# Reshaping a minibinder against a nitroreductase

The target is a nitroreductase from Actinomycetota.

Target sequence: MAEPIWGDWGPKLMNKAHWVVLTLSGGRLLNKPFGMPLVELHTVGRKSGLPRSCYLTTPVHDDQRIVLVASKGGDDRHPDWYRNLVASPDAELVLDGERLRVHARTATPDEKAELWPQVVKAYRGYANYQKRTTRDIPLVICELV

Starting binder: GIDIDNMTSKEMIELAAFVAKEVLKDEGRKKATKKEIREMAKDAEIIMALMGGNGDYVEELEDYFEEELLE

Predicted structure:
């Protein structure tokens, strides 16, 4: 009785996106080489106080922590989920079907310097996103409670 | 050519809109209801997350889809 992650449109959108990307990229598939699991992040809206959720990926995680990247595709603005976590750092996320309680904090500059090579190793697109903006893209360390 | 690993947020939203139009076209449609647009935007955000976008895009996707697809 697991809830589906996708709505009614998801399979159709994914299949079409896969075909479009395959055609435009000369045969490269969407589903590789991610290696990054999908995370459903639940936050409290900093302005509204209402529950919010979004989907992210995590490039680095273990049994103690889950690292998130506030990339917003290299946009100059922080994503709203990051702003929400800064305001209300006790949150929940779903990873591999498990609902986990976490405490979120922004990595220090030293921690980011140590983590960043691993983040880029998992997905080189993060380095491209960082090049696109002067914003220092935050890494968020979500520690399991 | 498109560099899939180096798309801006704007480019990702535009691709999502193109894909949504093509899905509707496969079903013989050009437009969608407001409820359907919200559902498509939520599912499109999952696709963008798989590309490492990590952006919380649903409102931007809804706005863009409404401009092009709303009945």
């Amino acid at each position: 009785m697991a809830e589906p992650i996708w709505g009614d449109w998801g399979p159709k959108l994914m299949n079409k996106a896969h075909w479009v990307v395959l055609t435009l990229s000369g045969g490269r598939l969407l589903n590789k080489p991610f290696g990054m699991p999908l995370v459903e992040l639940h936050t409290v809206g900093r302005k509204s106080g209402l529950p919010r959720s979004c989907y992210l990926t995590t490039p680095v995680h273990d049994d103690q922590r889950i690292v998130l990247v506030a990339s917003k595709g290299g946009d100059d603005r922080h994503p709203d989920w990051y702003r929400n976590l800064v305001a209300s750092p006790d949150a929940e996320l779903v990873l591999d079907g498990e609902r986990l309680r976490v405490h979120a904090r922004t990595a220090t500059p030293d921690e980011k310097a140590e983590l960043w090579p691993q983040v880029v190793k998992a997905y080189r697109g993060y380095a491209n996103y960082q090049k696109r903006t002067t914003r220092d893209i935050p890494l968020v360390i979500c520690e399991l409670v | 050519g498109i560099d899939i690993d180096n798309m801006t947020s704007k480019e990702m939203i535009e691709l999502a809109a193109f894909v949504a139009k093509e899905v509707l076209k496969d079903e013989g449609r050009k437009k969608a209801t407001k409820k359907e647009i919200r559902e498509m935007a939520k599912d499109a955000e999952i696709i963008m997350a798989l590309m490492g976008g990590n952006g919380d895009y649903v409102e931007e996707l809804e706005d863009y889809f409404e401009e092009e697809l709303l009945e």

All structures and binding effects here are computed, and confirming them would take experiments.

## The helices and the N-terminal loop

What does Glu36→Met do where the binder rests against target Trp9? Predicted affinity holds steady. Methionine touches the same ring, suggesting the charge matters little. The starting binder remains the parent sequence, which is replaced only when a trial improves on it.

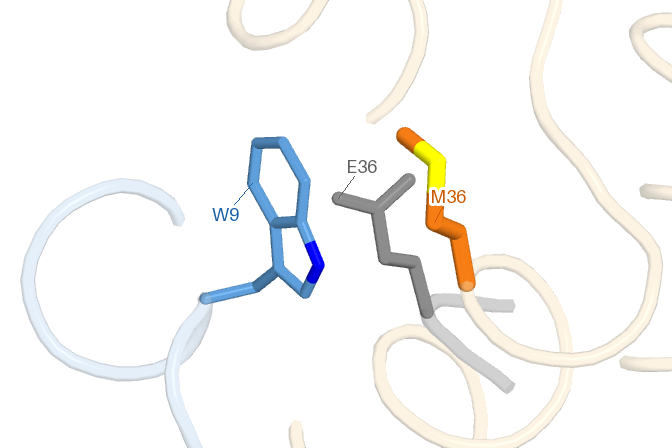
Glu36→Met beside target Trp9, with the old side chain gray, the new one orange and the target blue. Here and below, any dashes link polar atoms that lie close in one sampled model; the text follows the consensus of the predictions, so the two can differ.

What about Asp43→Leu, Gly52→Met and Glu60→Gln together? Binder Asp43 hydrogen-bonds to the target backbone around Trp9, Gly52 bonds to target Ser71, and Glu60 pairs with target Lys72 and Arg77. Predicted affinity falls. No reliable binding arrangement emerges, so lost polar contacts are only a possible cause.

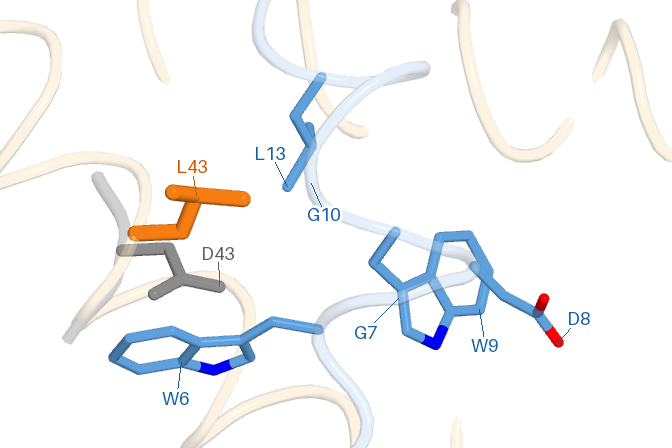
Asp43→Leu near target Trp6, Gly7, Trp9 and Gly10.

How do Val23→Thr, Ala44→Ile and Ala49→Leu fare? The valine lies against target Trp9, Lys12, Leu13 and Lys16, Ala44 grazes target Leu13, and Ala49 meets target Tyr55 and Leu56. This variant comes out behind in the prediction, its placement too uncertain to show why.

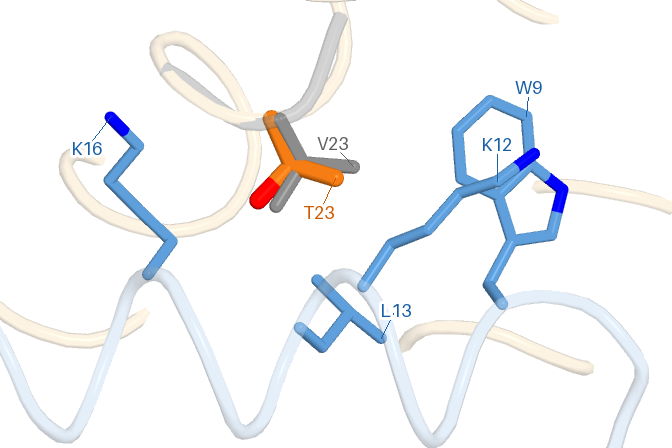
Val23→Thr among target Trp9, Lys12, Leu13 and Lys16.

Does Asn6→Met matter, where the asparagine touches target Asn128 and its backbone bonds to target Arg132? Predicted affinity is essentially unchanged. Methionine preserves both interactions.

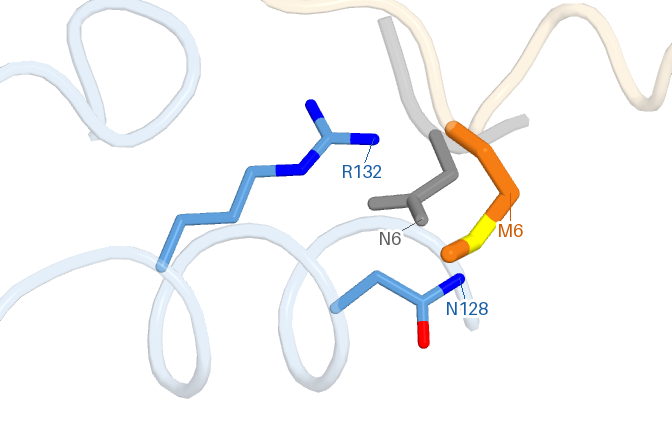
Asn6→Met beside target Asn128 and Arg132.

What follows from Asp5→Phe, Asp26→Gln and Met51→Val? The aspartates form salt bridges with target Arg124 and Lys16 respectively, and the methionine's backbone bonds to target Tyr123 and Tyr129. The prediction stays level. Phe5 lies against target Tyr123, Arg124 and Gly125, and Gln26 hydrogen-bonds to the lysine, perhaps offsetting the lost bridges. Val51 retains the backbone bonds.

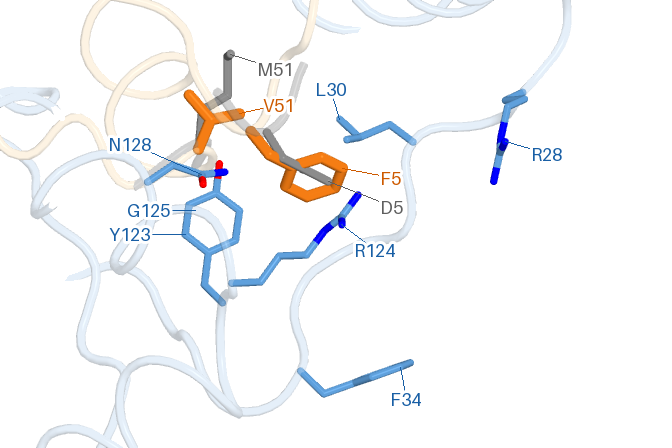
Asp5→Phe and Met51→Val near target Leu30, Tyr123 and Arg124.

And Asn6→Ser, back beside target Asn128 and Arg132? Predicted affinity hardly moves. Serine gives up the Asn128 contact but keeps the backbone bond to the arginine, so the side chain seems secondary here.

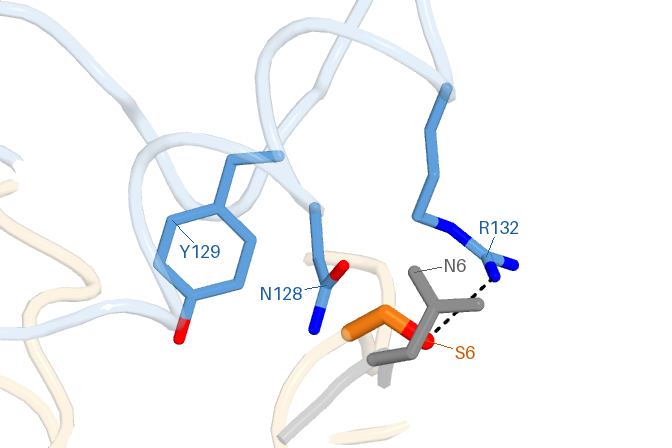
Asn6→Ser near target Asn128, Tyr129 and Arg132.

## Along the target's Trp9 helix

What happens with Val23→Ile, Leu50→Phe and Met51→Phe? The valine sits on the target's Trp9 helix, the leucine touches target Phe34 and Leu38, and the methionine's backbone bonds to target Tyr123 and Tyr129. The prediction is about even with the parent sequence. Ile23 keeps its neighbors, Phe50 meets target Trp6, Leu38 and Thr57, and Phe51 reaches target Leu30 and Pro33 but loses the Tyr123 bond. Gains and losses may cancel.

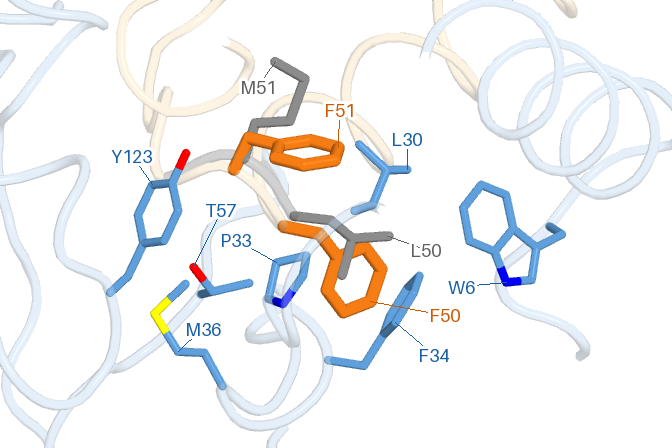
Leu50→Phe and Met51→Phe near target Trp6, Leu30, Pro33 and Thr57.

Do Glu39→Val, Ala44→Gln and Glu45→Gln shift anything? In order, the originals hydrogen-bond to target Trp9, graze target Leu13 and bond to the backbone of target Tyr55. Expected affinity remains similar. Both hydrogen bonds disappear while Gln44 still just brushes the target, suggesting neither bond is essential.

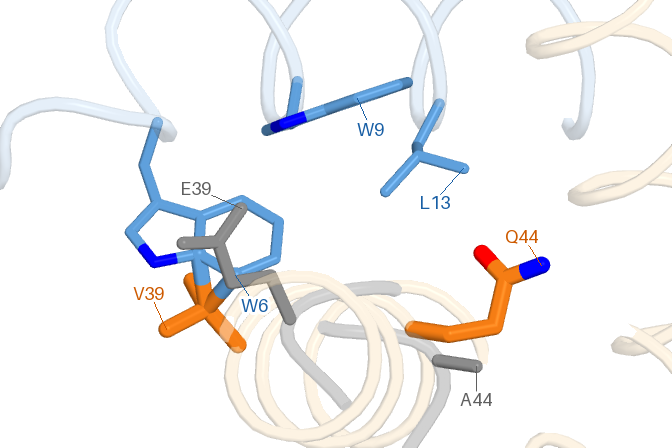
Glu39→Val and Ala44→Gln near target Trp6, Trp9 and Leu13.

What of Val23→Tyr, Glu27→Trp and Tyr57→Met? The valine contacts the target's Trp9 helix, the glutamate pairs with target Lys12, and the tyrosine engages target Lys72 and Gly73. The combination is expected to reduce affinity. Without a dependable model of the complex, the cause stays open.

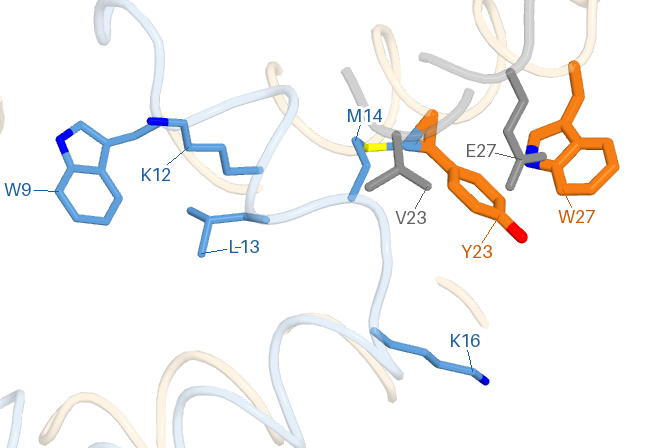
Val23→Tyr and Glu27→Trp near target Trp9, Lys12 and Lys16.

What if Val23→Tyr comes with Asp43→Tyr and Ile47→Met? Val23 and Asp43 both meet target Trp9, the latter through bonds to the target backbone, while Ile47 touches target Trp6, Leu13 and Met14. Predicted affinity rises sharply, and this becomes the parent sequence.

Tyr23 lies against target Trp9, Lys12 and Leu13, Tyr43 covers target Gly10, Leu13 and Met14, and Met47 reaches target Ala17 and Leu30. This largely nonpolar surface plausibly suits an aromatic ring better than a carboxylate, which is costly to bury. Binder Asp5 also gains a hydrogen bond to target Tyr123. No single mutation can take the credit.

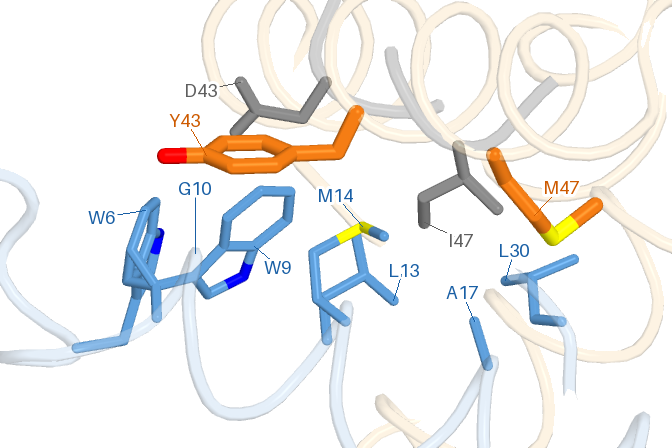
Asp43→Tyr and Ile47→Met against target Gly10, Leu13, Met14, Ala17 and Leu30.

Where do Asp26→Glu, Met47→Phe and Val58→Lys lead? The aspartate pairs with target Lys16, the methionine touches target Ala17 and Leu30, and the valine has no lasting target contact. Predicted affinity stays about the same, so none is kept. Glu26 retains the bridge, Phe47 adds target Met14 and Val21, and Lys58 skims the target's Ser53 strand. The extra contact brings no evident net benefit.

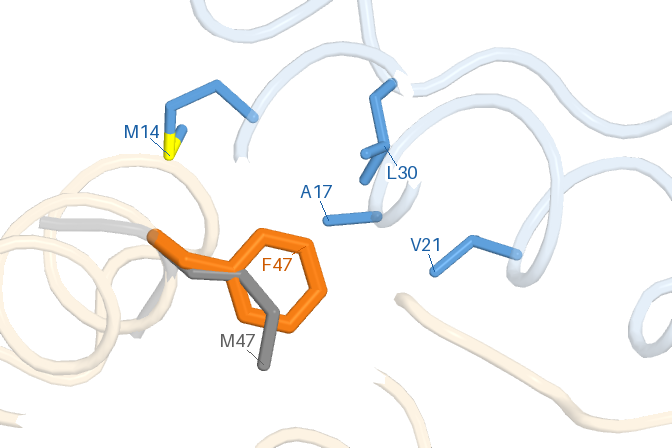
Met47→Phe among target Met14, Ala17, Val21 and Leu30.

How does the binder take Ile4→Phe, Tyr43→Ala and Met51→Phe? Ile4 touches target Val21 and Arg28, Tyr43 covers target Gly10, Leu13 and Met14, and Met51 now rests on target Leu30. Predicted affinity decreases. Phe4 loses the arginine, Phe51 loses Leu30, and Ala43 touches only target Trp9 and Leu13. Poorer packing is a likely cause, though the mutations cannot be separated.

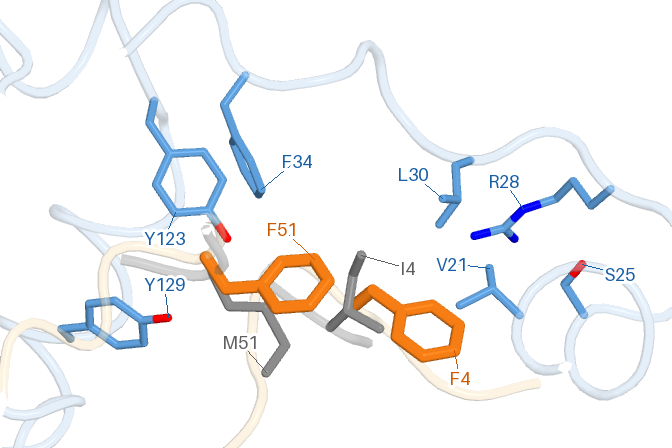
Ile4→Phe and Met51→Phe near target Val21, Arg28, Leu30 and Tyr123.

## The polar loops and the Ser53 strand

What does Asp5→Leu do alone? The aspartate now forms salt bridges with target Arg28 and Arg124 and hydrogen-bonds to target Tyr123. The mutation is expected to reduce affinity. Leucine still touches the tyrosine but cannot make those polar interactions. The earlier Phe5 may have compensated with broader packing, though it had companion mutations and a different parent sequence.

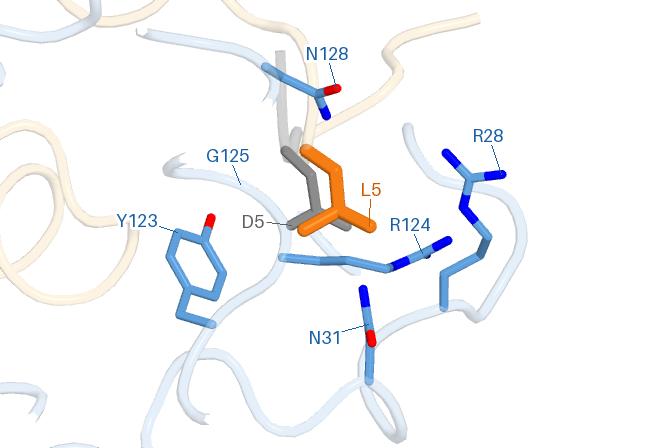
Asp5→Leu near target Arg28, Tyr123 and Arg124.

What comes of Glu14→Gly, Met51→Phe and Gly53→Tyr? Glu14 has no stable target partner, Met51 touches target Leu30, and Gly53 makes backbone bonds to target Ser71, Lys72 and Gly73. The trio comes out behind in the prediction. Tyr53 keeps those bonds and meets target Tyr129, which binder Met12 no longer touches. Phe51 shifts to target Leu29 and loses its bond to target Tyr123. Repacking could be responsible, as could glycine loosening the binder's first helix.

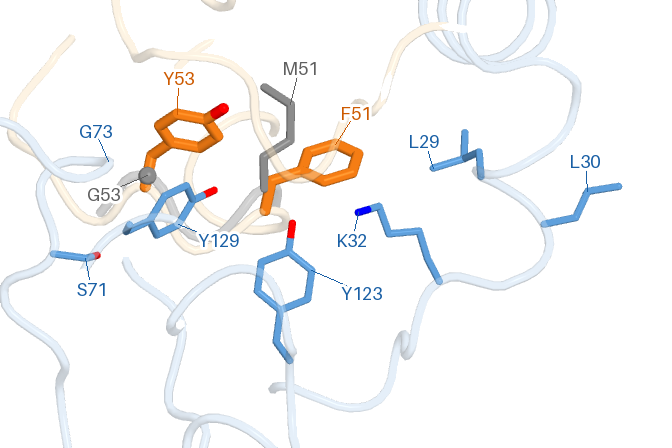
Gly53→Tyr and Met51→Phe near target Leu29, Ser71, Gly73 and Tyr129.

And Ser9→Asp, where the serine hydrogen-bonds to the backbone of target Lys72? Predicted affinity falls. Aspartate forms a salt bridge with that lysine but loses the backbone bond and sits near target Asp75. That loss and the repulsion probably outweigh the new pairing.

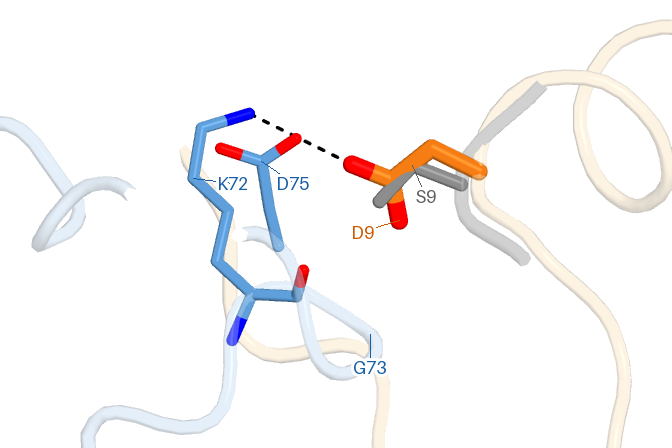
Ser9→Asp beside target Lys72, Gly73 and Asp75.

What does Val58→Lys do by itself, replacing a residue with no persistent target contact? Predicted affinity increases, and the mutation joins the parent sequence. Lys58 hydrogen-bonds to the backbone of target Ser53, and binder Lys42 settles against target Tyr55. Lysine's reach and polar tip probably help. It only skimmed this strand alongside Glu26 and Phe47, which may explain that level result.

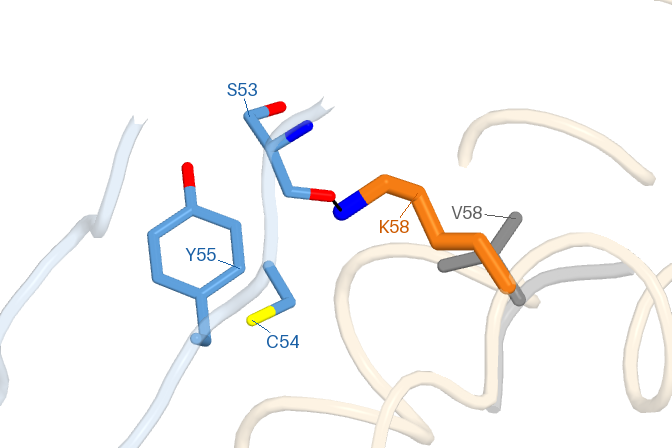
Val58→Lys beside target Ser53, Cys54 and Tyr55.

How does Asp5→Leu fare in this parent sequence, where the aspartate still engages target Arg28, Tyr123 and Arg124? Predicted affinity decreases again, so Asp5 stays. Leucine touches target Tyr123 and Gly125, apparently too little to replace the salt bridges and hydrogen bond.

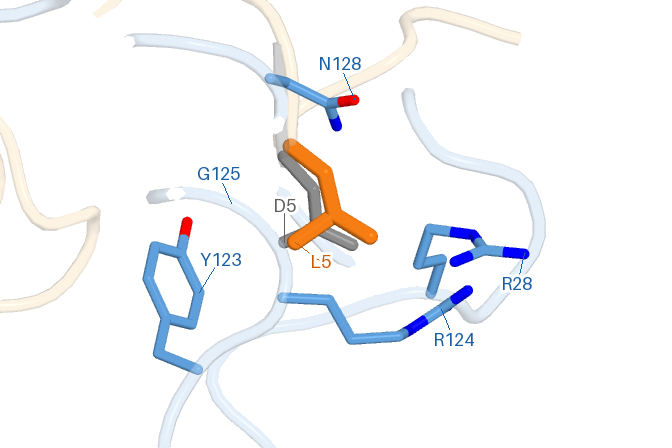
Asp5→Leu near target Arg28, Tyr123, Arg124 and Gly125.

## The whole interface

The best design carries Val23→Tyr, Asp43→Tyr, Ile47→Met and Val58→Lys, and comes out far ahead of the start in the prediction.

Final sequence: GIDIDNMTSKEMIELAAFVAKEYLKDEGRKKATKKEIREMAKYAEIMMALMGGNGDYKEELEDYFEEELLE

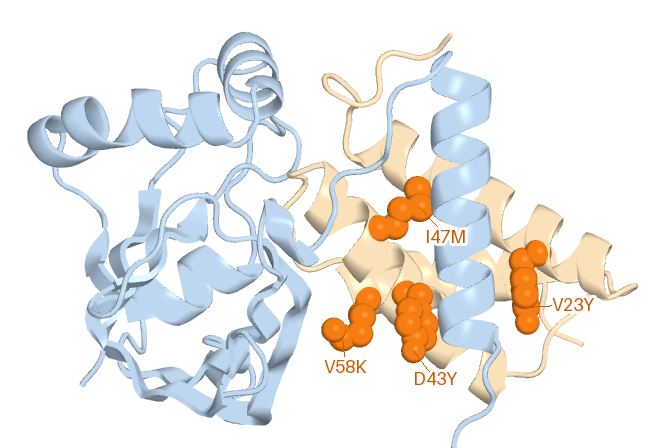
The final complex, with the target pale blue, the binder pale orange and the mutated side chains as orange spheres.

The predictions favor large aromatic and nonpolar side chains along the target's Trp9 helix, supplied jointly by binder Tyr23, Tyr43 and Met47. Elsewhere they favor well-placed polar groups: Asp5 by target Arg28 and Arg124, a neutral Ser9 at the backbone of target Lys72, and Lys58 reaching target Ser53. Binder residues 51 to 54 hydrogen-bond to the target around Ser71 and Tyr129, while positions 6, 36, 39 and 45 appear tolerant.

The changes predicted to be worth avoiding are leucine at binder position 5 and a negative charge at position 9, near target Asp75. Removing the ring at position 43 or enlarging Gly52 or Gly53 also looks risky, though that evidence comes only from combined mutations.